Engineer: One serine on a strand of our target meets three consecutive residues of the antibody's light chain. The target is a MoaD/ThiS family protein from Actinomycetes, and the binder is an Fv.

Target: MKVRFFAGAMEAAGTEETEVVAEGMSAAEVVESLGRGNPRLAEVLRVSSLLADGVRVNDLALDLTGVAQLDVLPPFAGG

Starting binder: VH: QVQLVQSGAEVKKPGASVKVSCKASGYTFTDYDMNWVRQAPRQGLEWMGMIDPEDGETRYAQKFKDRVTMTRDTSTSTVYMELSSLRSEDTAVYYCARDPDFWMGDFPAYWGQGTLVTVSS VL: DIVMTQTPLSLSVTPGQPASISCRSSESVEDENWHNQLYWYLHKPGQPPQLLIYLAEVQASGVPDRFSGSGSGTDFTLKISRVEAEDVGVYYCMQTLEDPHTFGGGTKVEIK

A model of the two together, with the target as the first chain:
Amino acid sequence: MKVRFFAGAMEAAGTEETEVVAEGMSAAEVVESLGRGNPRLAEVLRVSSLLADGVRVNDLALDLTGVAQLDVLPPFAGG
Amino acid sequence: QVQLVQSGAEVKKPGASVKVSCKASGYTFTDYDMNWVRQAPRQGLEWMGMIDPEDGETRYAQKFKDRVTMTRDTSTSTVYMELSSLRSEDTAVYYCARDPDFWMGDFPAYWGQGTLVTVSS
Amino acid sequence: DIVMTQTPLSLSVTPGQPASISCRSSESVEDENWHNQLYWYLHKPGQPPQLLIYLAEVQASGVPDRFSGSGSGTDFTLKISRVEAEDVGVYYCMQTLEDPHTFGGGTKVEIK
């Protein structure tokens, strides 16, 4: 699964995108995995909205199996 | 530790200008926007505008747009707010305030100690 | 400009009792990514304003757990589960969805 980071999330991640294995994983588990070892990204992820293949993730318990792309949308793009 | 130290209190006459300084330390000066907020006696808080210290770009509240100028000096890590054509209603405590630790927000998070500006005839 | 309206204008609270402050905006402060651009500050006597809550509900670092924020769109609430003497001051909500950023008129909290 490709993960795209926008604005402040991209700055915290140090990249525009990364790859994660999402088979059998919830949105919460993917977020926790992405933030591991990167406290700044973990903080940004905590307040960010997520899109799974363009559809808003309303519940972090959502299983991401089969999702091709996850977009990380932080609350503010400027700064 | 983020630290914002403002210049001392000032007394001005109507029609004069004032320039308040805010010296930043404890972080990378150019990475975070700086807000200016004021509070007149017995009044609420009022946002005046902000400056991006990296390029010097500013956003002003319409109320102040014709009278306020915000600048920065990256060599001294200092922002300035200049308010011209002072009136008695401009008597207030003026605060500089930096945006938060994570670059997700555009809101005053770390505040200077405040600078009292008194405008009296 | 987005007008922020706080109620009540003042509270007199017995120590240890809860307090609740309402903030209503003239327009939605929810951005296109479903974030409420709404913030709560405490202005204690003799100190600069202190951030309590950001994004309507997220507790700022170092802020006691007795402070919580809730709401969305145009209606927001700050709650203090048990008011302490150090909580005395004026509470402000603020929006940053649109320029100018605007504060509510403030709610003064006092101890009975």
């Amino acid at each position: 699964m490709k993960v795209r980071f926008f604005a402040g999330a991209m700055e915290a991640a140090g990249t525009e995108e990364t790859e994660v294995v999402a088979e059998g994983m919830s949105a919460a588990e993917v977020v926790e995995s992405l933030g591991r070892g990167n406290p700044r990204l973990a903080e940004v992820l905590r307040v960010s909205s997520l899109l799974a293949d363009g559809v808003r993730v309303n519940d972090l318990a959502l299983d991401l199996t089969g999702v091709a792309q996850l977009d990380v949308l932080p609350p503010f793009a400027g700064g | 530790q983020v630290q914002l130290v403002q210049s001392g209190a000032e007394v001005k006459k109507p029609g004069a200008s004032v320039k308040v300084s805010c010296k930043a330390s404890g972080y990378t000066f150019t990475d975070y926007d700086m807000n200016w907020v004021r509070q007149a006696p017995r009044q609420g808080l009022e946002w005046m505008g902000m400056i991006d210290p990296e390029d010097g770009e500013t956003r002003y509240a319409q109320k102040f747009k014709d009278r306020v100028t915000m600048t920065r000096d990256t060599s001294t890590s200092t922002v300035y707010m200049e308010l011209s054509s002072l009136r008695s209603e401009d008597t207030a405590v003026y605060y500089c305030a930096r945006d938060p630790d994570f670059w997700m927000g555009d809101f005053p998070a770390y505040w200077g100690q405040g600078t009292l500006v008194t405008v009296s005839s | 400009d987005i007008v922020m309206t706080q109620t009540p204008l003042s509270l007199s609270v017995t120590p240890g009792q809860p307090a609740s402050i309402s903030c209503r905006s003239s327009e939605s402060v929810e951005d296109e990514n479903w974030h409420n651009q709404l913030y709560w500050y405490l202005h204690k006597p003799g100190q600069p304003p202190q951030l309590l809550i950001y994004l309507a509900e997220v507790q700022a670092s170092g802020v006691p757990d007795r402070f919580s924020g809730s709401g969305s769109g145009t209606d927001f609430t700050l709650k203090i589960s048990r008011v302490e003497a150090e909580d005395v001051g004026v509470y402000y909500c603020m929006q940053t969805l649109e320029d100018p950023h605007t504060f509510g008129g403030g709610t003064k909290v006092e101890i009975k």

Analyst: That serine is S49. Every structure here is modelled, and each effect on binding is predicted by scoring those models rather than measured. Numbering is sequential along each chain. Binder residues are marked heavy or light, and the rest are the target's.

Engineer: What do light W34V and H35F do in CDR-L1?

Analyst: Light W34 rests on S49, L51 and R56, while light H35 hydrogen-bonds to V47 and S49 and touches P74 and P75. Predicted binding is far weaker. No reliable pose emerges, and the two effects cannot be separated.

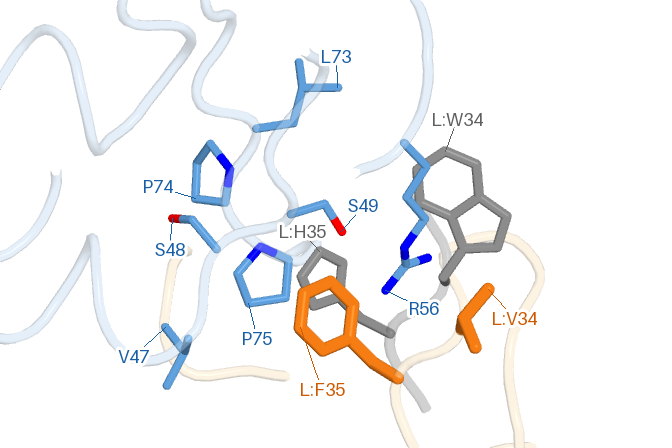
Light H35F and W34V near target S49, R56 and P75, with old side chains gray, new ones orange and target residues blue. Here and below, any dashes link polar atoms that lie close in one sampled model; the discussion ignores those that don't recur across predictions.

Engineer: And light D31M, W34Y and H35W?

Analyst: Those replace the same two rings, plus light D31, which grazes P75. The variant is inferior by the score. Both positions stay aromatic, but there is no dependable pose to explain the loss.

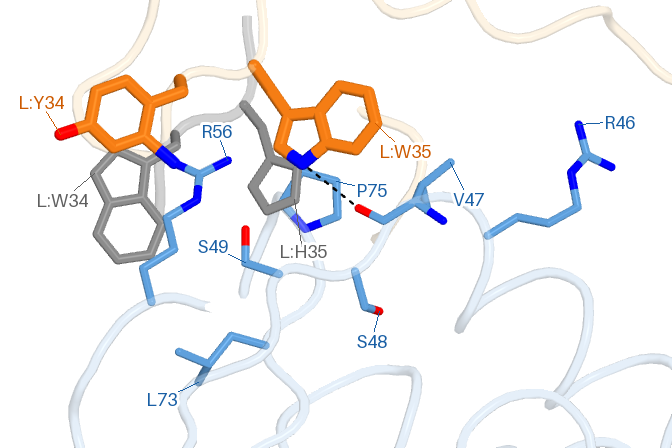
Light H35W and W34Y near target V47, S49 and R56.

Engineer: What about light W34Q alone?

Analyst: Removing the tryptophan from S49, L51 and R56 is expected to hurt greatly. The pose is uncertain, but glutamine probably lacks the broad face this patch favors.

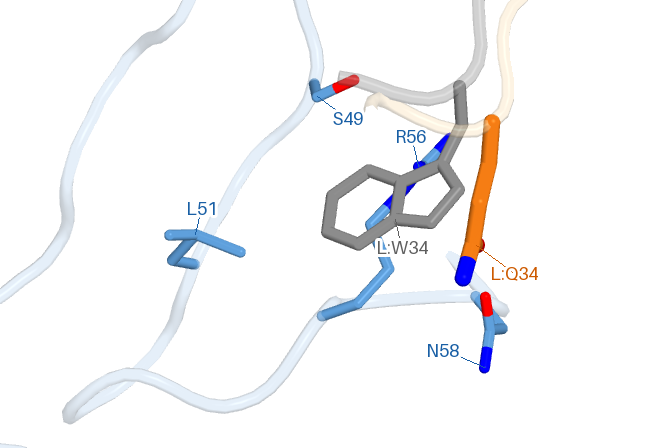
Light W34Q beside target S49, L51 and R56.

Engineer: Suppose we pair light W34F with light V58F?

Analyst: The tryptophan covers that same patch, and light V58 in CDR-L2 only brushes R46 and V47. The pair is predicted to be helpful and gives us a new parent sequence, the one later swaps build on. Light F34 keeps only R56, light F58 lies against V47, and heavy W103 moves from G8 and R40 to E43 and V47. Better coverage of V47 may explain the gain, though neither swap is isolated.

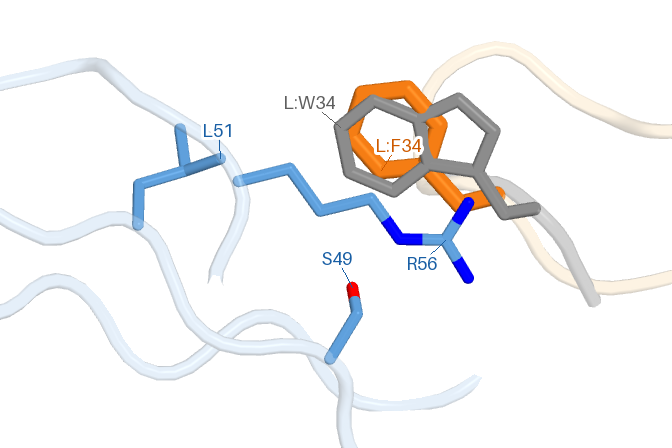
Light W34F beside target S49, L51 and R56.

Engineer: How does light Q37Y fare?

Analyst: Light Q37 has no lasting target contact. The variant is predicted to bind more tightly, so the swap stays. Tyrosine leans on F76 and hydrogen-bonds to its backbone, suggesting that a ring with a polar tip suits the target's tail.

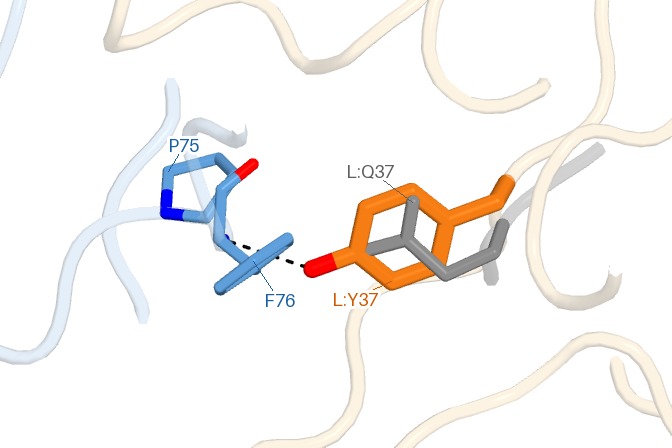
Light Q37Y beside target P75 and F76.

Engineer: What if we add charges with heavy W103D and light Y37K?

Analyst: Heavy W103, in CDR-H3, covers the helical residues E43, V44 and V47, while light Y37 holds F76. The pair is predicted to be harmful. Aspartate touches G8 and V44 and forms a salt bridge with R40, and lysine bonds to the P75 backbone. These apparently cannot repay the loss of two rings.

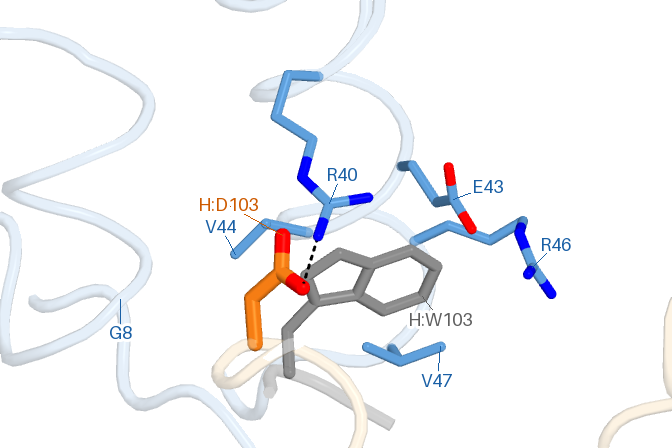
Heavy W103D among target G8, R40, E43 and V44.

Engineer: And light N33Y with light H35N?

Analyst: Light N33 touches L73 and bonds to S49 through its own backbone. Light H35 now bonds to the L73 backbone amid S48, S49, P74 and P75. Predicted binding is much weaker. Tyrosine adds contact with P74 and F76, but asparagine keeps only P75 and a bond to the P74 backbone, so it may underfill the histidine's place.

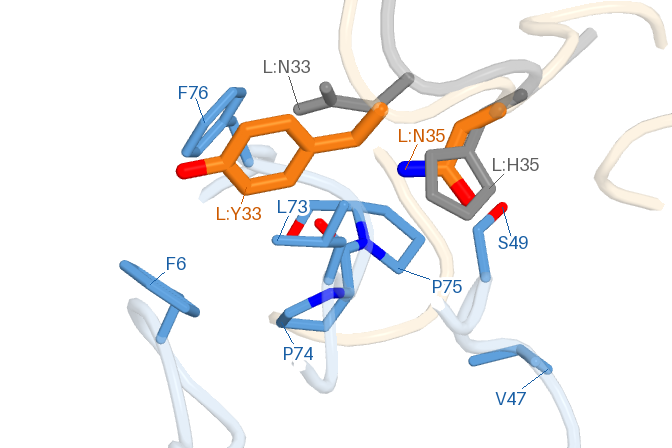
Light H35N and N33Y near target S49, L73, P74 and F76.

Engineer: Does light N33D matter?

Analyst: Light N33 meets S49 and L73, and the swap is predicted to be harmless, with no gain to carry forward. Aspartate keeps both contacts, plausibly because it is similar in size and the hydrogen bond uses the backbone.

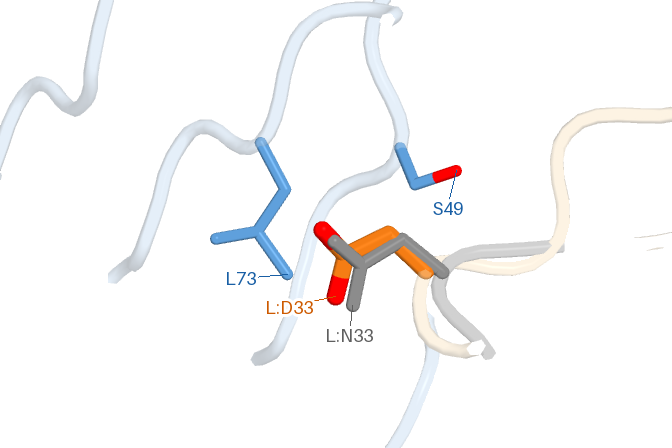
Light N33D beside target S49 and L73.

Engineer: What about heavy W103G with light N33H and H35F?

Analyst: The tryptophan covers the E43 helix, and the light pair sits by S49 and L73. This variant is far inferior by the score. Glycine hardly reaches the target, light H33 keeps S49 but loses L73, and light F35 fits without a hydrogen bond. Lost bulk and lost bonding could both contribute.

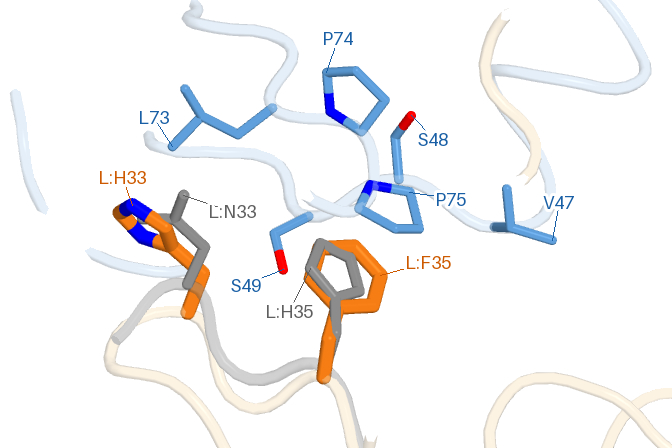
Light H35F and N33H near target S49, L73 and P75.

Engineer: How about heavy G105L with light F34W and F58Y?

Analyst: Heavy G105 skims F76, light F34 touches R56, and light F58 meets R46 and V47. Predicted binding is stronger, and all three enter the parent sequence. Leucine reaches P75, tryptophan regains S49 and L51, and tyrosine bonds to the R46 backbone. Fuller packing may help, but the pose also shifts, bringing heavy F102 onto E43 and V47, so no single swap earns the credit.

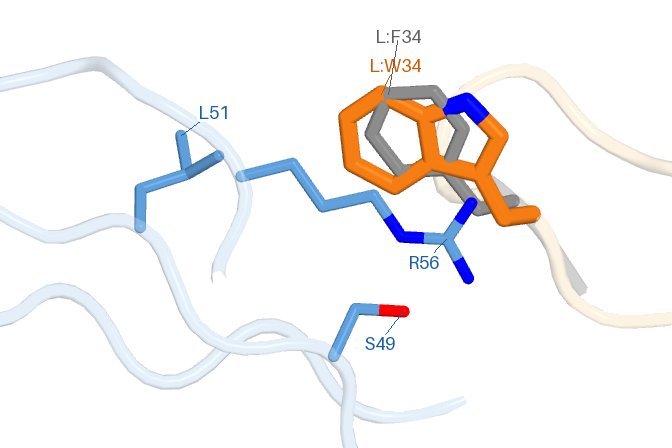
Light F34W beside target S49, L51 and R56.

Engineer: And light H35N with light Y37L?

Analyst: Light H35 bonds to the backbone at V47 and L73, and light Y37 does so at F76. The pair is expected to hurt badly. Losing those bonds is a plausible cause, though no trustworthy pose confirms it.

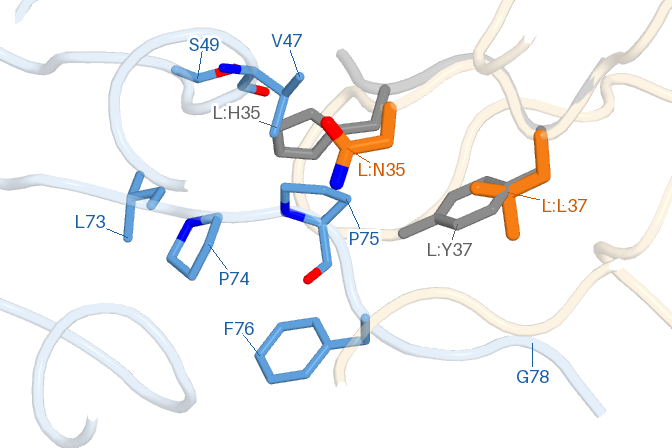
Light H35N and Y37L laid onto the parent's pose, near target V47, L73 and F76.

Engineer: What does light T96S do in CDR-L3?

Analyst: Light T96 only grazes G78 and G79. Predicted binding is about the same, and the parent sequence keeps threonine. Serine makes no persistent contact, which suggests a peripheral position.

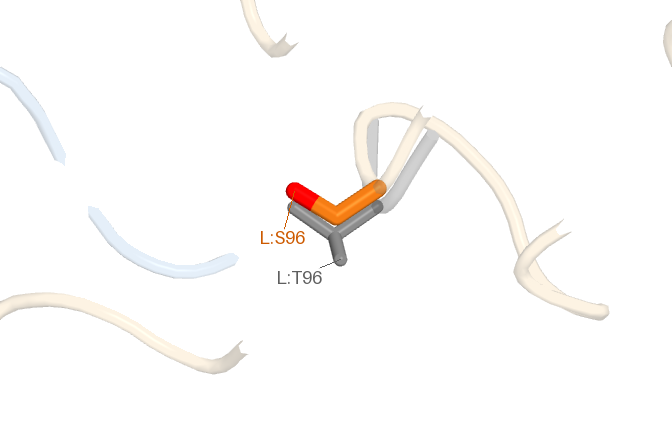
Light T96S, with no target residue close enough to draw.

Engineer: And light W34E?

Analyst: Light W34 again spans S49, L51 and R56. The variant is predicted to bind far more weakly. Glutamate touches only R56, and light N33 gains a backbone bond there. An opposite charge near that arginine seems a poor substitute for an aromatic face.

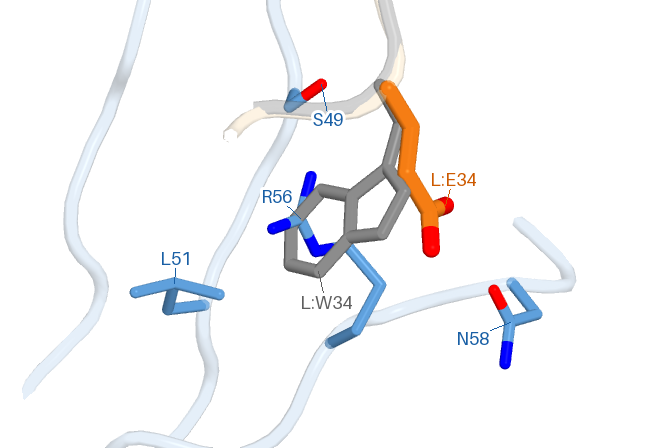
Light W34E beside target S49, L51 and R56.

Engineer: What comes of light H35F with light D99N?

Analyst: The histidine bonds to V47 and L73, whereas light D99 scarcely meets G79. The pair is predicted to be very harmful. Asparagine stays marginal, while phenylalanine packs without hydrogen bonds, making it the likelier cause.

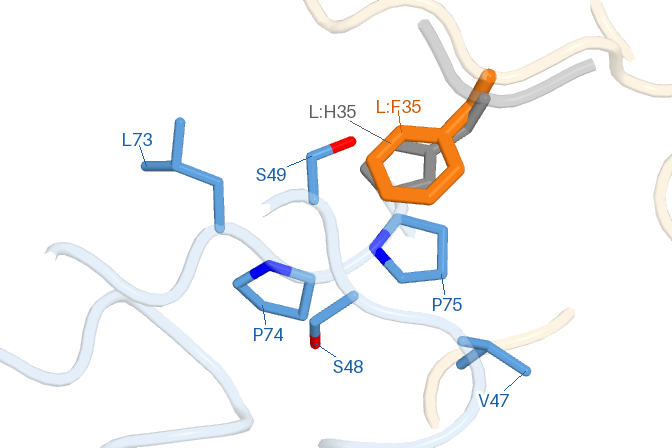
Light H35F among target V47, S49 and L73.

Engineer: And heavy F102N with light H35F and T96S?

Analyst: Heavy F102 lies on E43, V44 and V47, light H35 has its backbone partners, and light T96 brushes the terminal glycines. The variant is greatly inferior by the score. Without a reliable pose, contacts cannot apportion the loss.

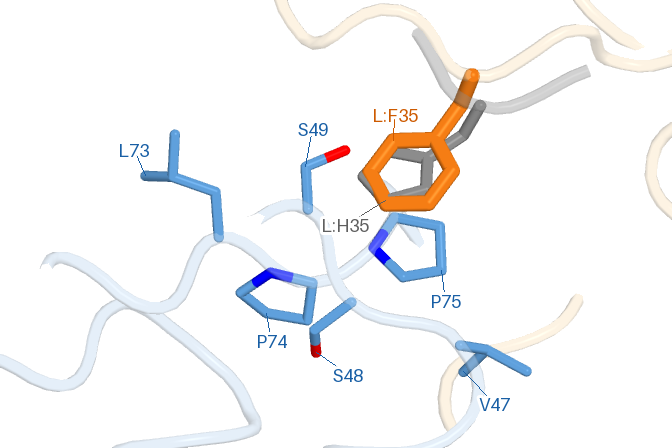
Light H35F near target V47, L73 and P75.

Engineer: What does light H35F do by itself?

Analyst: Light H35 bonds to V47 and L73 while nestling against S49, P74 and P75. Predicted binding is far weaker from this swap alone. Phenylalanine touches all those residues but cannot hydrogen-bond, and light N33 and L55 lose L73 and V47, respectively. Histidine's ring nitrogens probably satisfy backbone groups that a plain hydrocarbon ring leaves unpaired.

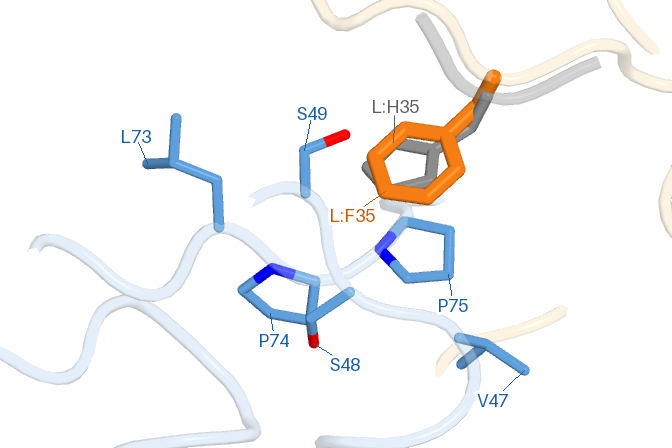
Light H35F among target V47, S49, L73 and P74.

Engineer: How about heavy F102L with light N33H?

Analyst: Heavy F102 covers E43, V44 and V47, and light N33 meets S49 and L73. The variant is superior by the score, and both swaps stay. Leucine keeps E43 and V44, histidine preserves the asparagine's contacts, and heavy W103 gains a hydrogen bond to E11. The smaller leucine may let its neighbor settle, although the swaps are not separated.

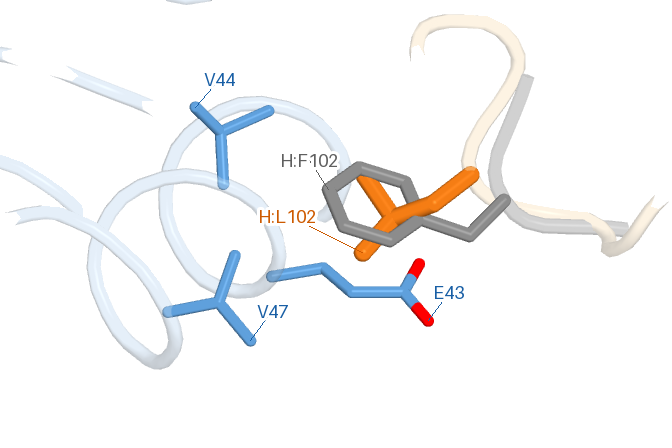
Heavy F102L beside target E43, V44 and V47.

Engineer: Which design is best overall?

Analyst: That one, which differs from the start by heavy F102L and G105L and light N33H, Q37Y and V58Y. Its interface is confidently modelled, and its predicted binding is far stronger than the start's.

Final binder: VH: QVQLVQSGAEVKKPGASVKVSCKASGYTFTDYDMNWVRQAPRQGLEWMGMIDPEDGETRYAQKFKDRVTMTRDTSTSTVYMELSSLRSEDTAVYYCARDPDLWMLDFPAYWGQGTLVTVSS VL: DIVMTQTPLSLSVTPGQPASISCRSSESVEDEHWHNYLYWYLHKPGQPPQLLIYLAEYQASGVPDRFSGSGSGTDFTLKISRVEAEDVGVYYCMQTLEDPHTFGGGTKVEIK

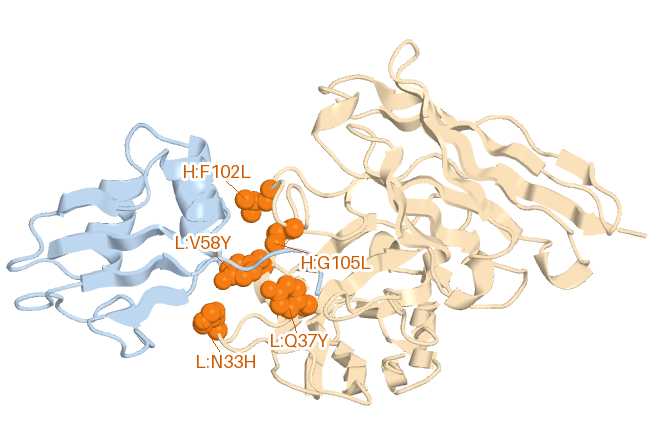
The final complex, with the target pale blue, the binder pale orange and side chains that differ from the start as orange spheres.

Engineer: So what does this target want from a binder?

Analyst: The predictions favor histidine at light 35, combining backbone hydrogen bonding with packing against P74 and P75, and an aromatic at light 34, where tryptophan spans S49, L51 and R56. They also favor tyrosine at light 37 for the F76 backbone. With less certainty, since these swaps come in groups, they favor tyrosine at light 58 by R46, tryptophan at heavy 103 against the helices, and leucines at heavy 102 and 105 on V44 and P75. Light 33 and 96 tolerate conservative changes. Avoid glutamine or glutamate at light 34, phenylalanine and probably asparagine at light 35, and trading interface rings for charges.